# Substitutions in a minibinder against a Rieske protein

The target was a Rieske (2Fe-2S) protein from Actinomycetes.

Target sequence: MTTGTPTVQATKRVHVGSEAEFEEGSRKIVEVDGKRVGVFKYRGKYRAYLNVCLHQGGPVCEGKYFPRTTAEVNDGGELIKEGSDFDSAHLVCPWHGWEYDLATGEHVADSSYALKKYTVTIEDGDVYVQQ

Starting binder sequence: QNEYYRRMMAEELRRIAEMYRKEGGEEKSKEKISELEEIADKIESNELLDRAAGKIYADIVYDREDEAVEYFKSLQ

In silico complex, binder last:
């Protein structure tokens, strides 16, 4: 009995740059299989997302992002603590202001919307991205 | 800047159509390929309102192609 051999397509990796030259809090836009992908370094962690907003296709990865302002309140609504949560920065699409959690790619108001994730790998001090 | 993004969207839709040609051959995916190329042409030639073009494009890219094509047809 012969079974069909699946065609194995090699996973294409795109070289983004050296880790040493990737500034904290910066992003780089690279092309992966013809698609524009944003690669972010935030708090020493790398994240990569498709540069297409779920709303109307805007260049979401070219938007601003910064730590989310946090507030802790008691049951009476009184502010107890205010600060910044550096692990939960929001990426804001420059077209219509849709906001996504940078760590997860999820839309902050409705997590059923999520940016397509790309895998970031570090090899010998270099940063690579692939789908 | 709108013209730049219209060309970018059209290019990606045409790339998706080409993926269908390679995967199943033009005969298997003829209607889908034709629809994607028609949408790409109309986006690039500015024949759709900006919000409609953007919504159709985003839906296709995020694998909601049937919804996108249905919406596109409702505008024709």
């Amino acid at each position: 009995m012969t079974t069909g051999t699946p065609t194995v397509q090699a996973t294409k990796r795109v070289h983004v740059g050296s880790e040493a030259e990737f500034e904290e809090g910066s992003r780089k836009i690279v092309e992966v299989d013809g698609k524009r992908v944003g690669v972010f370094k935030y708090r020493g962690k790398y994240r990569a997302y498709l540069n297409v907003c779920l709303h109307q296709g805007g260049p979401v990865c070219e938007g601003k992002y910064f730590p989310r302002t946090t507030a802790e309140v008691n049951d009476g609504g009184e502010l107890i603590k205010e600060g910044s949560d550096f692990d939960s920065a929001h990426l804001v699409c420059p077209w219509h202001g849709w906001e996504y959690d940078l760590a997860t790619g999820e839309h902050v108001a409705d997590s059923s919307y999520a940016l397509k994730k790309y895998t970031v790998t570090i090899e010998d001090g270099d940063v690579y991205v692939q789908q | 800047q709108n013209e730049y993004y219209r060309r970018m969207m059209a290019e990606e839709l045409r790339r998706i159509a080409e993926m269908y040609r390679k995967e199943g051959g033009e005969e298997k995916s003829k209607e889908k390929i034709s629809e994607l190329e028609e949408i790409a042409d109309k986006i690039e030639s500015n024949e759709l309102l900006d919000r409609a073009a953007g919504k159709i494009y985003a839906d296709i890219v995020y694998d909601r192609e049937d919804e996108a094509v249905e919406y596109f047809k409702s505008l024709q």

Nothing was measured at the bench: all structures and effects on binding are a model's predictions.

## 1. Ala58Ile

The first substitution, Ala58Ile in helix 3 of the binder, was predicted to stabilize the complex. Alanine had reached only the target's Gln56, whereas isoleucine also lay against Leu54 and Gly57 in the same loop. The larger, branched side chain probably filled space that a methyl group left open. Elsewhere, binder Arg15 gained a salt bridge to target Glu31, and binder Val61 a backbone hydrogen bond to target Lys35. This variant became the parent sequence, the basis for further substitutions.

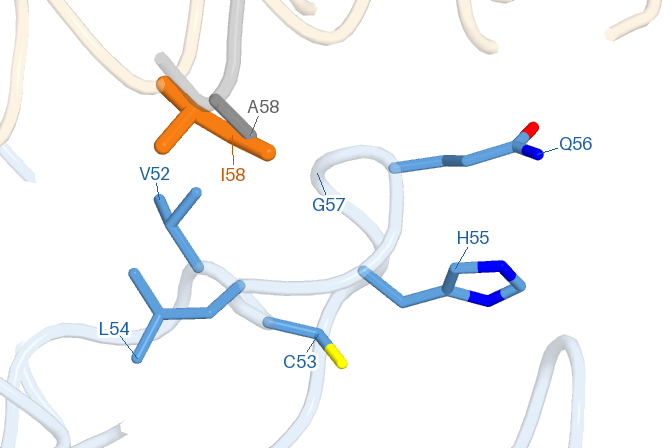
Ala58Ile, with the old side chain in gray, the new one in orange and target residues Val52 to Gly57 in blue. Each close-up shows one of several predicted models, with close polar atoms joined by dashes; the text follows the consensus of the predictions, so the two can differ.

## 2. Met19Trp and Gly54Ser

Together, Met19Trp in helix 1 and Gly54Ser in helix 3 were predicted to stabilize the complex greatly. Methionine had touched target Asp33, and the broader tryptophan covered Gly34 too. Glycine had only grazed target Gln56, while serine rested against it and hydrogen-bonded to its backbone. The binder also shifted, and its Gln1 and Met9 left target Trp95. Both the added surface and the hydrogen bond may have helped, but their shares could not be separated. Both substitutions entered the parent sequence.

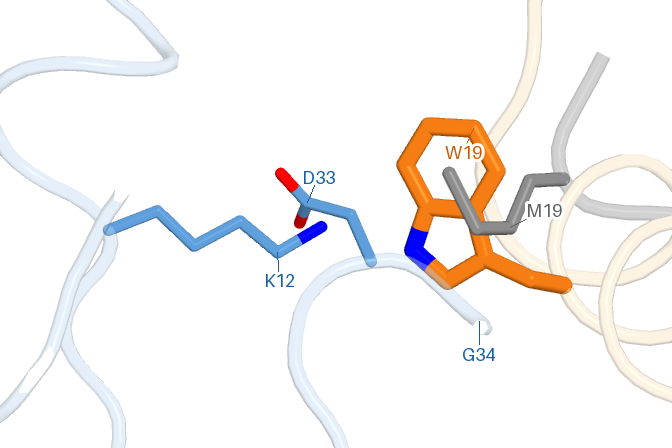
Met19Trp beside target Lys12, Asp33 and Gly34.

## 3. Val61Asp

Val61Asp, in helix 3, was predicted to destabilize the complex severely. Valine had nestled against target Leu50 and Val52 while making a backbone hydrogen bond to Lys35. With aspartate, the binder could not be placed reliably. A likely reason is that a carboxylate pays heavily to shed water, and a hydrophobic patch offers nothing in return. The parent sequence kept valine.

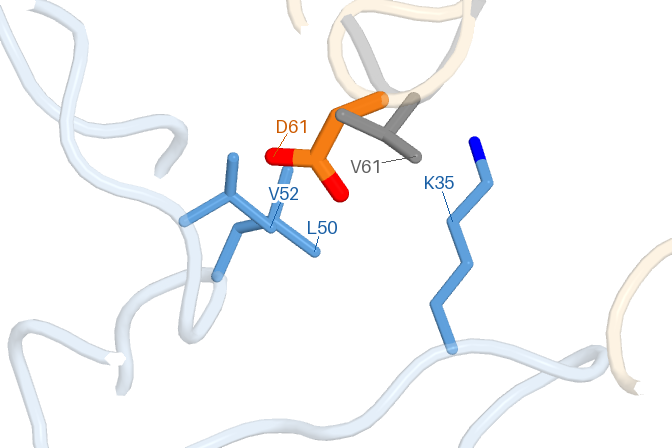
Val61Asp overlaid on the parent sequence's pose, with target Lys35, Leu50 and Val52.

## 4. Arg15Tyr and Ile58Asn

The variant combining Arg15Tyr in helix 1 with Ile58Asn in helix 3 was predicted to destabilize the complex strongly and was dropped. Tyrosine retained arginine's contacts with target Glu31 and Gly34 and hydrogen-bonded to Glu31, but no longer met Arg36. Asparagine exchanged isoleucine's fit against target Leu54, Gln56 and Gly57 for hydrogen bonds to the backbone of Cys53 and Gly57. New hydrogen bonds may not repay lost nonpolar contact, although either substitution could have caused the decline.

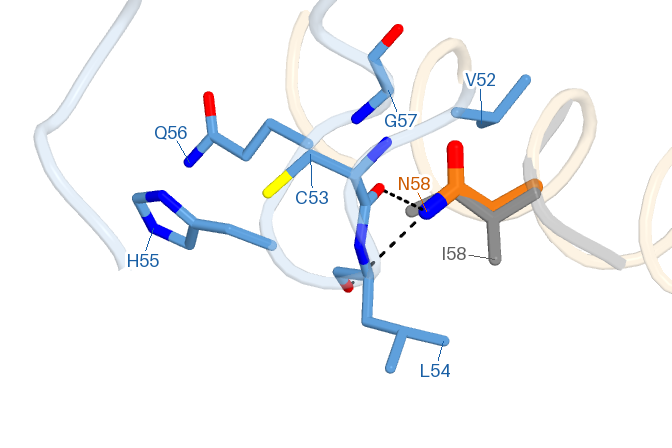
Ile58Asn beside the target loop from Val52 to Gly57.

## 5. Trp19Arg and Asp63Thr

A large destabilization was predicted for Trp19Arg in helix 1 paired with Asp63Thr in the loop after helix 3. Arginine formed a salt bridge with target Asp33 but gave up tryptophan's contact with Gly34. Binder Asp63 had made salt bridges with target Lys35 and Lys116 and a hydrogen bond to Gln131, whereas threonine found no lasting partner. Removing the negative charge beside those lysines was plausibly costly, though it was not tested alone. Neither substitution was kept.

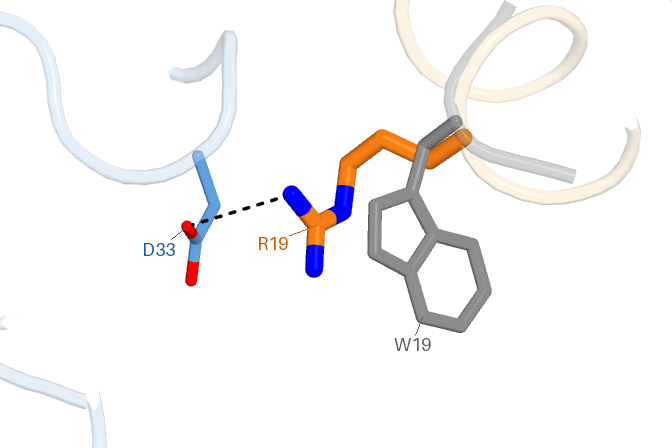
Trp19Arg near target Asp33, with the old binder overlaid on the new pose.

## 6. Glu12Trp

On its own, Glu12Trp in helix 1 was predicted to destabilize the complex sharply. Glutamate had only brushed target Gly34 and Arg36, yet the tryptophan variant yielded no trustworthy bound arrangement. Such faint contacts did not explain so large an effect. The ring may have been too bulky, or the negative charge may have mattered near target Lys35 and Arg36. Glu12 stayed in the parent sequence.

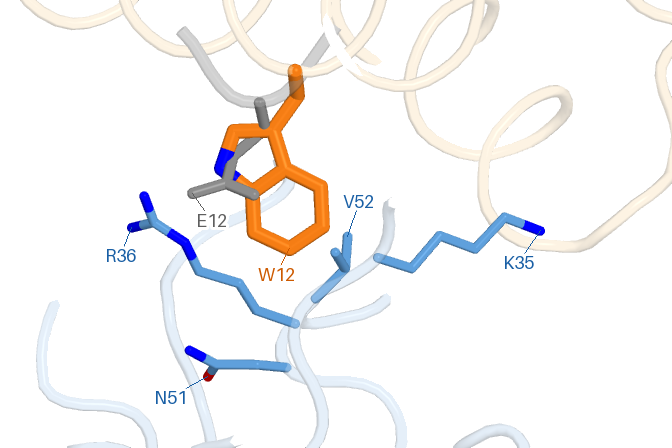
Glu12Trp with target Lys35, Arg36, Asn51 and Val52.

## 7. Arg15Asp

Reversing a charge in helix 1 with Arg15Asp was predicted to destabilize the complex. Arginine had stretched across target Glu31, Gly34 and Arg36, despite sharing the positive charge of the last. The short aspartate hardly reached Glu31 and Gly34. Lost contact area, perhaps with repulsion from Glu31, apparently outweighed any relief near Arg36, and arginine was retained.

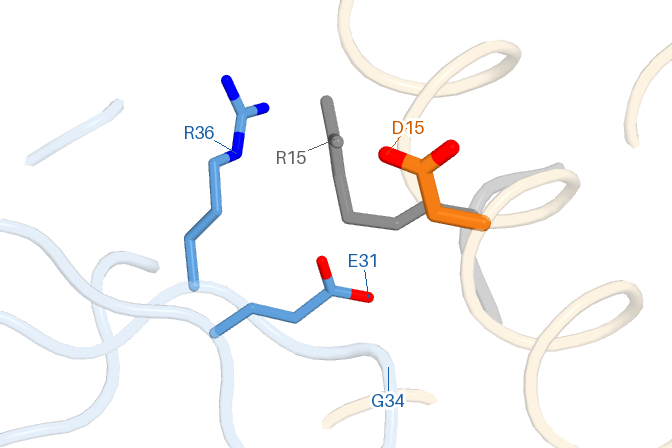
Arg15Asp facing target Glu31, Gly34 and Arg36.

## 8. Ile60Val

Ile60Val, in helix 3, left the predicted stability of the complex about the same. Both residues made only glancing contact with target Lys35, so the methyl group that was removed probably contributed little to the interface. The parent sequence was unchanged.

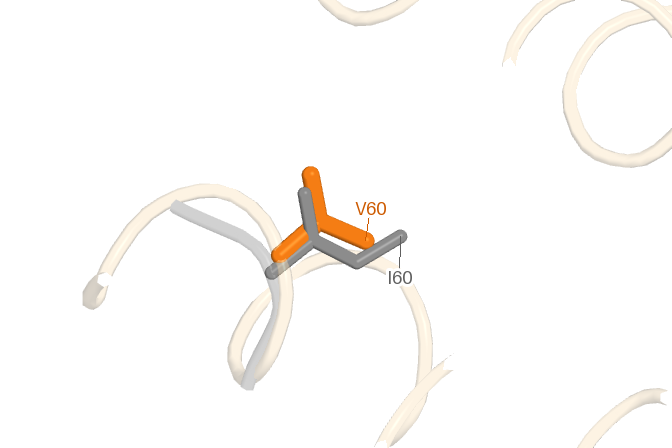
Ile60Val, with no target residue near enough to be drawn.

## 9. Glu12Asn and Trp19Met

Two helix 1 substitutions, Glu12Asn and Trp19Met, were jointly predicted to destabilize the complex. Asparagine skimmed target Gly34 and Arg36 as glutamate had, and methionine preserved tryptophan's contacts with target Asp33 and Gly34. Binder Met9 even gained contact with target Trp95, and binder Arg15 a salt bridge to target Glu31. The contacts therefore gave no clear explanation. The variant was set aside.

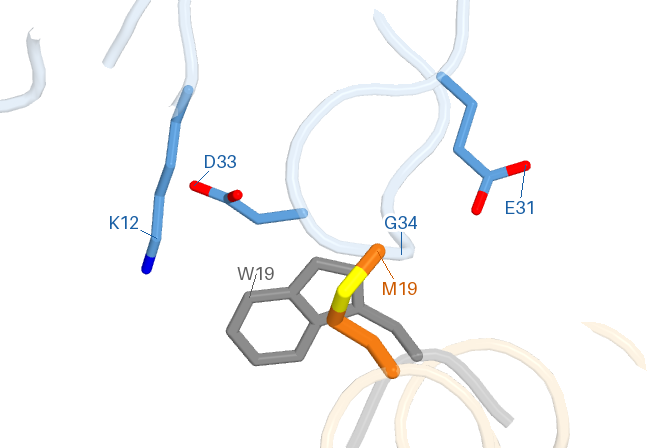
Trp19Met among target Lys12, Glu31, Asp33 and Gly34.

## 10. Glu12Trp and Asp63Trp

Introducing Glu12Trp in helix 1 along with Asp63Trp in the loop was predicted to destabilize the complex greatly. The binder's position became too uncertain for new contacts to be read. Tryptophan could not have reproduced aspartate's salt bridges to target Lys35 and Lys116, but Glu12Trp had already had a similar effect alone, so this variant said little about position 63. It was not carried forward.

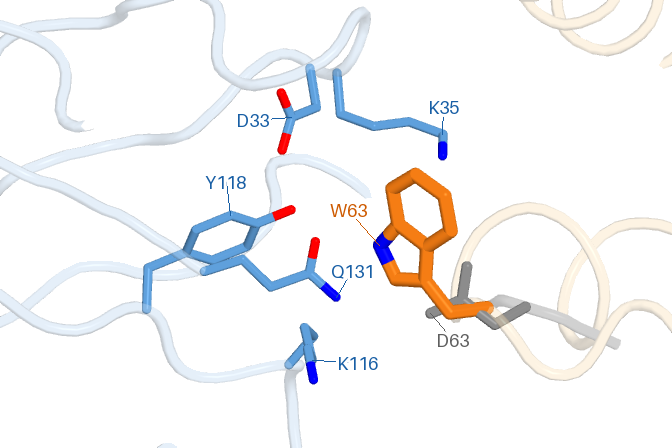
Asp63Trp with target Asp33, Lys35, Lys116, Tyr118 and Gln131.

## 11. Met8Tyr and Val61Met

Met8Tyr in helix 1 and Val61Met in helix 3 were together predicted to stabilize the complex. Tyrosine maintained the contacts with target Pro59 and Trp95 and added a hydrogen bond to Arg36. Met61 preserved valine's contacts with target Leu50 and Val52 and its backbone hydrogen bond to Lys35, and now also leaned against that lysine. Binder Arg15 gained a salt bridge to target Glu31, and binder Ile60 a backbone hydrogen bond to target Lys35.

Each substitution added an interaction while conserving nonpolar contact, which may explain the gain, though neither could be credited separately. This variant became the parent sequence.

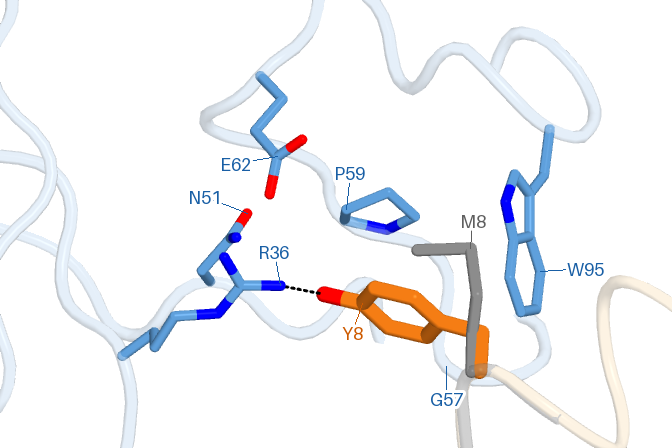
Met8Tyr with nearby target residues including Arg36, Pro59 and Trp95.

## 12. Glu12Thr and Ile58Met

Relative to the new parent sequence, Glu12Thr in helix 1 with Ile58Met in helix 3 was predicted to destabilize the complex strongly. Glu12 had by now formed a salt bridge with target Arg36, whereas threonine made no persistent contact. The hydrogen bond from binder Tyr8 to target Arg36 and the salt bridge from binder Arg15 to target Glu31 also vanished. Methionine touched all of isoleucine's partners plus target His55. The disrupted polar network was the more visible loss, but a poorer fit of the flexible methionine could not be excluded. Both were discarded.

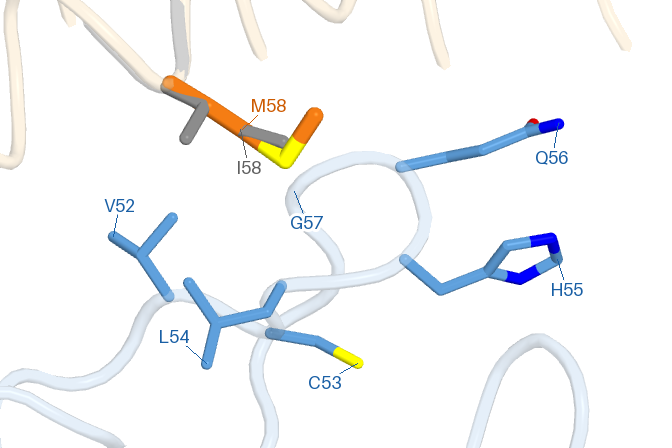
Ile58Met against target residues Val52 to Gly57.

## 13. Ile60Asp and Tyr62Leu

Destabilization was predicted when helix 3 carried Ile60Asp and Tyr62Leu. Position 60 lost its backbone hydrogen bond to target Lys35. Tyr62 had sat among target Leu50, Val52, Leu54, Leu115 and Lys116 and hydrogen-bonded to the Val52 backbone, but leucine reached only Lys116. Leucine probably could not fill this largely hydrophobic site as a ring did, although Asp60 may have shared the cost. The parent sequence stood.

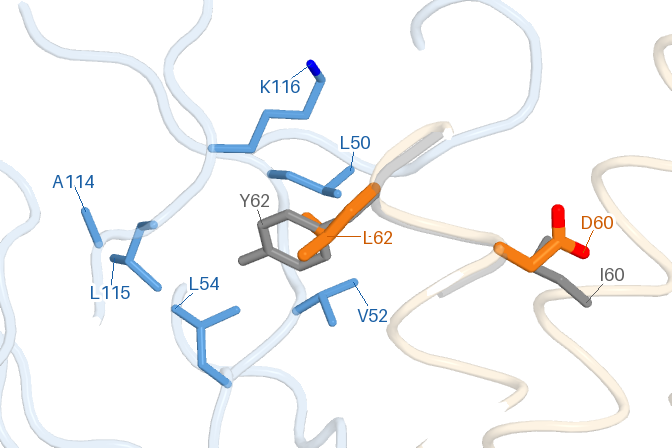
Tyr62Leu and Ile60Asp with target Leu50, Val52, Leu54 and Ala114 to Lys116.

## 14. Ile58Tyr

The single substitution Ile58Tyr in helix 3 was predicted to destabilize the complex severely. Tyrosine held on to target Leu54 but lost Gln56 and Gly57. One helical turn away, binder Ser54 lost both its contact and its hydrogen bond with target Gln56. Since isoleucine had also outperformed alanine, this site seemed to suit an intermediate size, with a long, rigid ring keeping the helix from settling against the loop. Isoleucine remained.

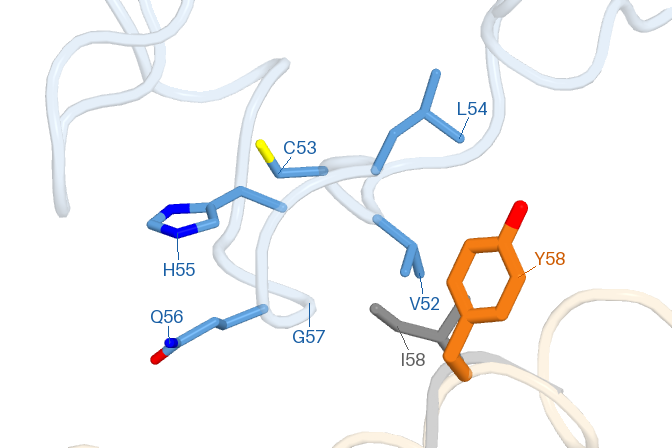
Ile58Tyr alongside the target's Val52 to Gly57 loop.

## 15. Trp19Met

Made alone, Trp19Met in helix 1 was predicted neither to stabilize nor to destabilize the complex appreciably. Methionine still covered target Asp33 and Gly34, though not Gln9, and binder Ile16 gained contact with target Gly34. The ring thus appeared dispensable here. That hinted at roles for Gly54Ser in variant 2 and Glu12Asn in variant 9, although those arose in different parent sequences. Tryptophan was kept.

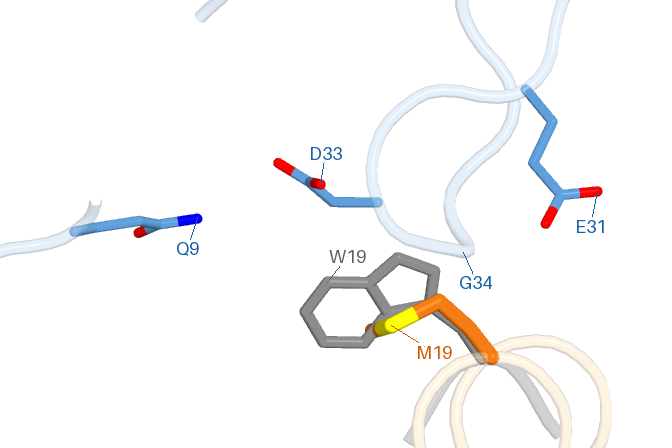
Trp19Met near target Gln9, Glu31, Asp33 and Gly34.

## 16. Tyr8Ala and Arg15Asp

Pairing Tyr8Ala with Arg15Asp in helix 1 was predicted to destabilize the complex. Alanine still touched target Trp95 but lost Pro59 and the hydrogen bond to Arg36. Aspartate formed a salt bridge with target Arg36, at the expense of arginine's bridge to Glu31 and its broader contacts. The new charge pair apparently did not make up for shortening both side chains, and neither substitution was adopted.

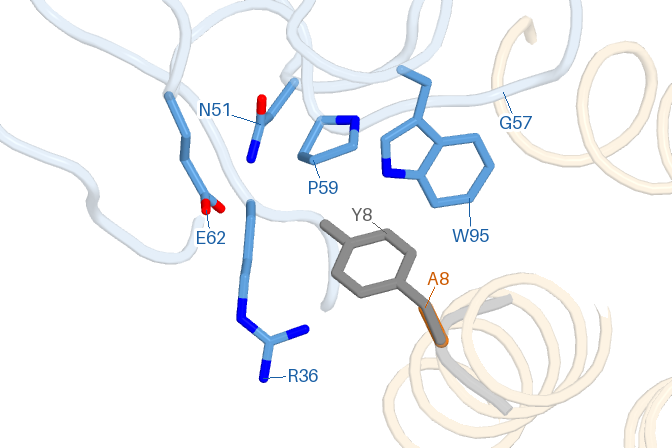
Tyr8Ala with surrounding target residues including Arg36, Pro59 and Trp95.

## 17. Arg51Lys and Tyr62Phe

Predicted stability was essentially unchanged by Arg51Lys and Tyr62Phe in helix 3. Arginine had been at the fringe of target His55 and Gln56, and lysine made no consistent contact. Phenylalanine lost the hydrogen bond to target Val52 and the contact with Leu115, but stayed against Leu50, Val52, Leu54 and Lys116. Set beside the leucine variant, this suggested that the ring mattered more than its hydroxyl group. The parent sequence was retained.

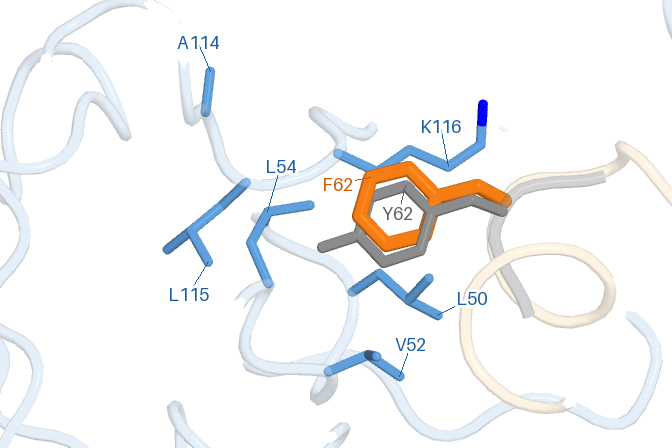
Tyr62Phe among target Leu50, Val52, Leu54 and Ala114 to Lys116.

## 18. Arg15Trp and Ile16Tyr

With Arg15Trp and Ile16Tyr in helix 1, the complex was predicted to be about as stable as before. Tryptophan replaced the salt bridge to target Glu31 with a hydrogen bond and left Gly34 and Arg36, removing a close pairing of positive charges. Tyrosine kept isoleucine's contact with target Lys35 and added Gly34. Meanwhile, binder Tyr8 and Ile60 lost their hydrogen bonds to the target. Gains and losses may have cancelled, and the variant was not taken up.

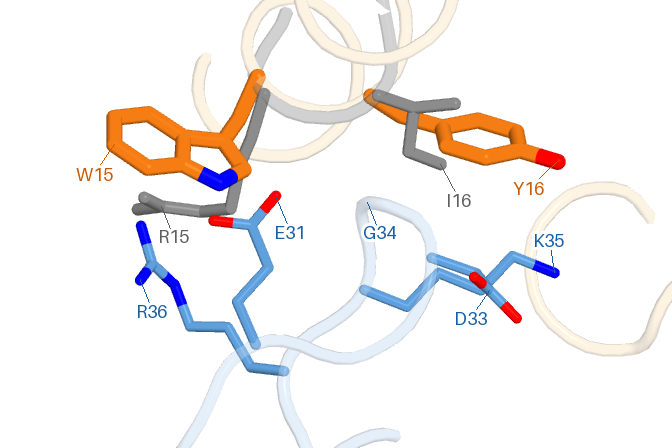
Arg15Trp and Ile16Tyr beside target Glu31 and Asp33 to Arg36.

## The final design and what the predictions favored

The best design was variant 11, which carried Met8Tyr, Met19Trp, Gly54Ser, Ala58Ile and Val61Met. Together these were predicted to stabilize the complex greatly relative to the start, and the interface was modelled with confidence.

Final binder sequence: QNEYYRRYMAEELRRIAEWYRKEGGEEKSKEKISELEEIADKIESNELLDRAASKIYIDIMYDREDEAVEYFKSLQ

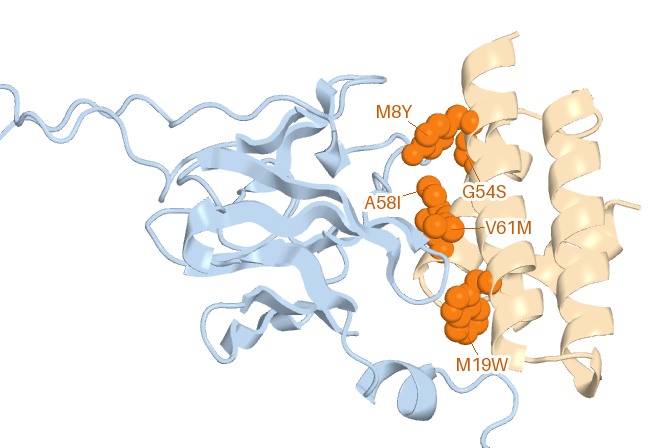
The whole final complex, with the target in pale blue, the binder in pale orange and the side chains that differ from the start as orange spheres.

On binder helix 3, the predictions favored well-fitted hydrophobic side chains against the target's Leu50 to Gly57 stretch. That meant a medium-sized, branched isoleucine at 58, a nonpolar residue such as methionine at 61, and an aromatic ring at 62, either tyrosine or phenylalanine. Binder Tyr57 also lay on this surface but was never varied. Polar residues flanked this core, with binder Ser54 bonded to the backbone of target Gln56 and binder Asp63 paired with target Lys35 and Lys116.

On helix 1, the favored design placed Tyr8 against target Pro59 and Trp95, with both Tyr8 and Glu12 engaging target Arg36. Binder position 15 appeared to need enough reach to engage target Glu31, as arginine had, or tryptophan in the company of Tyr16. Position 19 accepted tryptophan or methionine, and positions 51 and 60 tolerated conservative substitutions.

The clearest things to avoid, each tested alone, were aspartate at binder position 61 or 15, tyrosine at 58 and tryptophan at 12. Paired substitutions also argued, less directly, against removing the acids at 12 and 63, losing the rings at 8 and 62, or placing asparagine or methionine at 58. In general, the predictions favored new hydrogen bonds and salt bridges when the existing close fit was preserved along with them.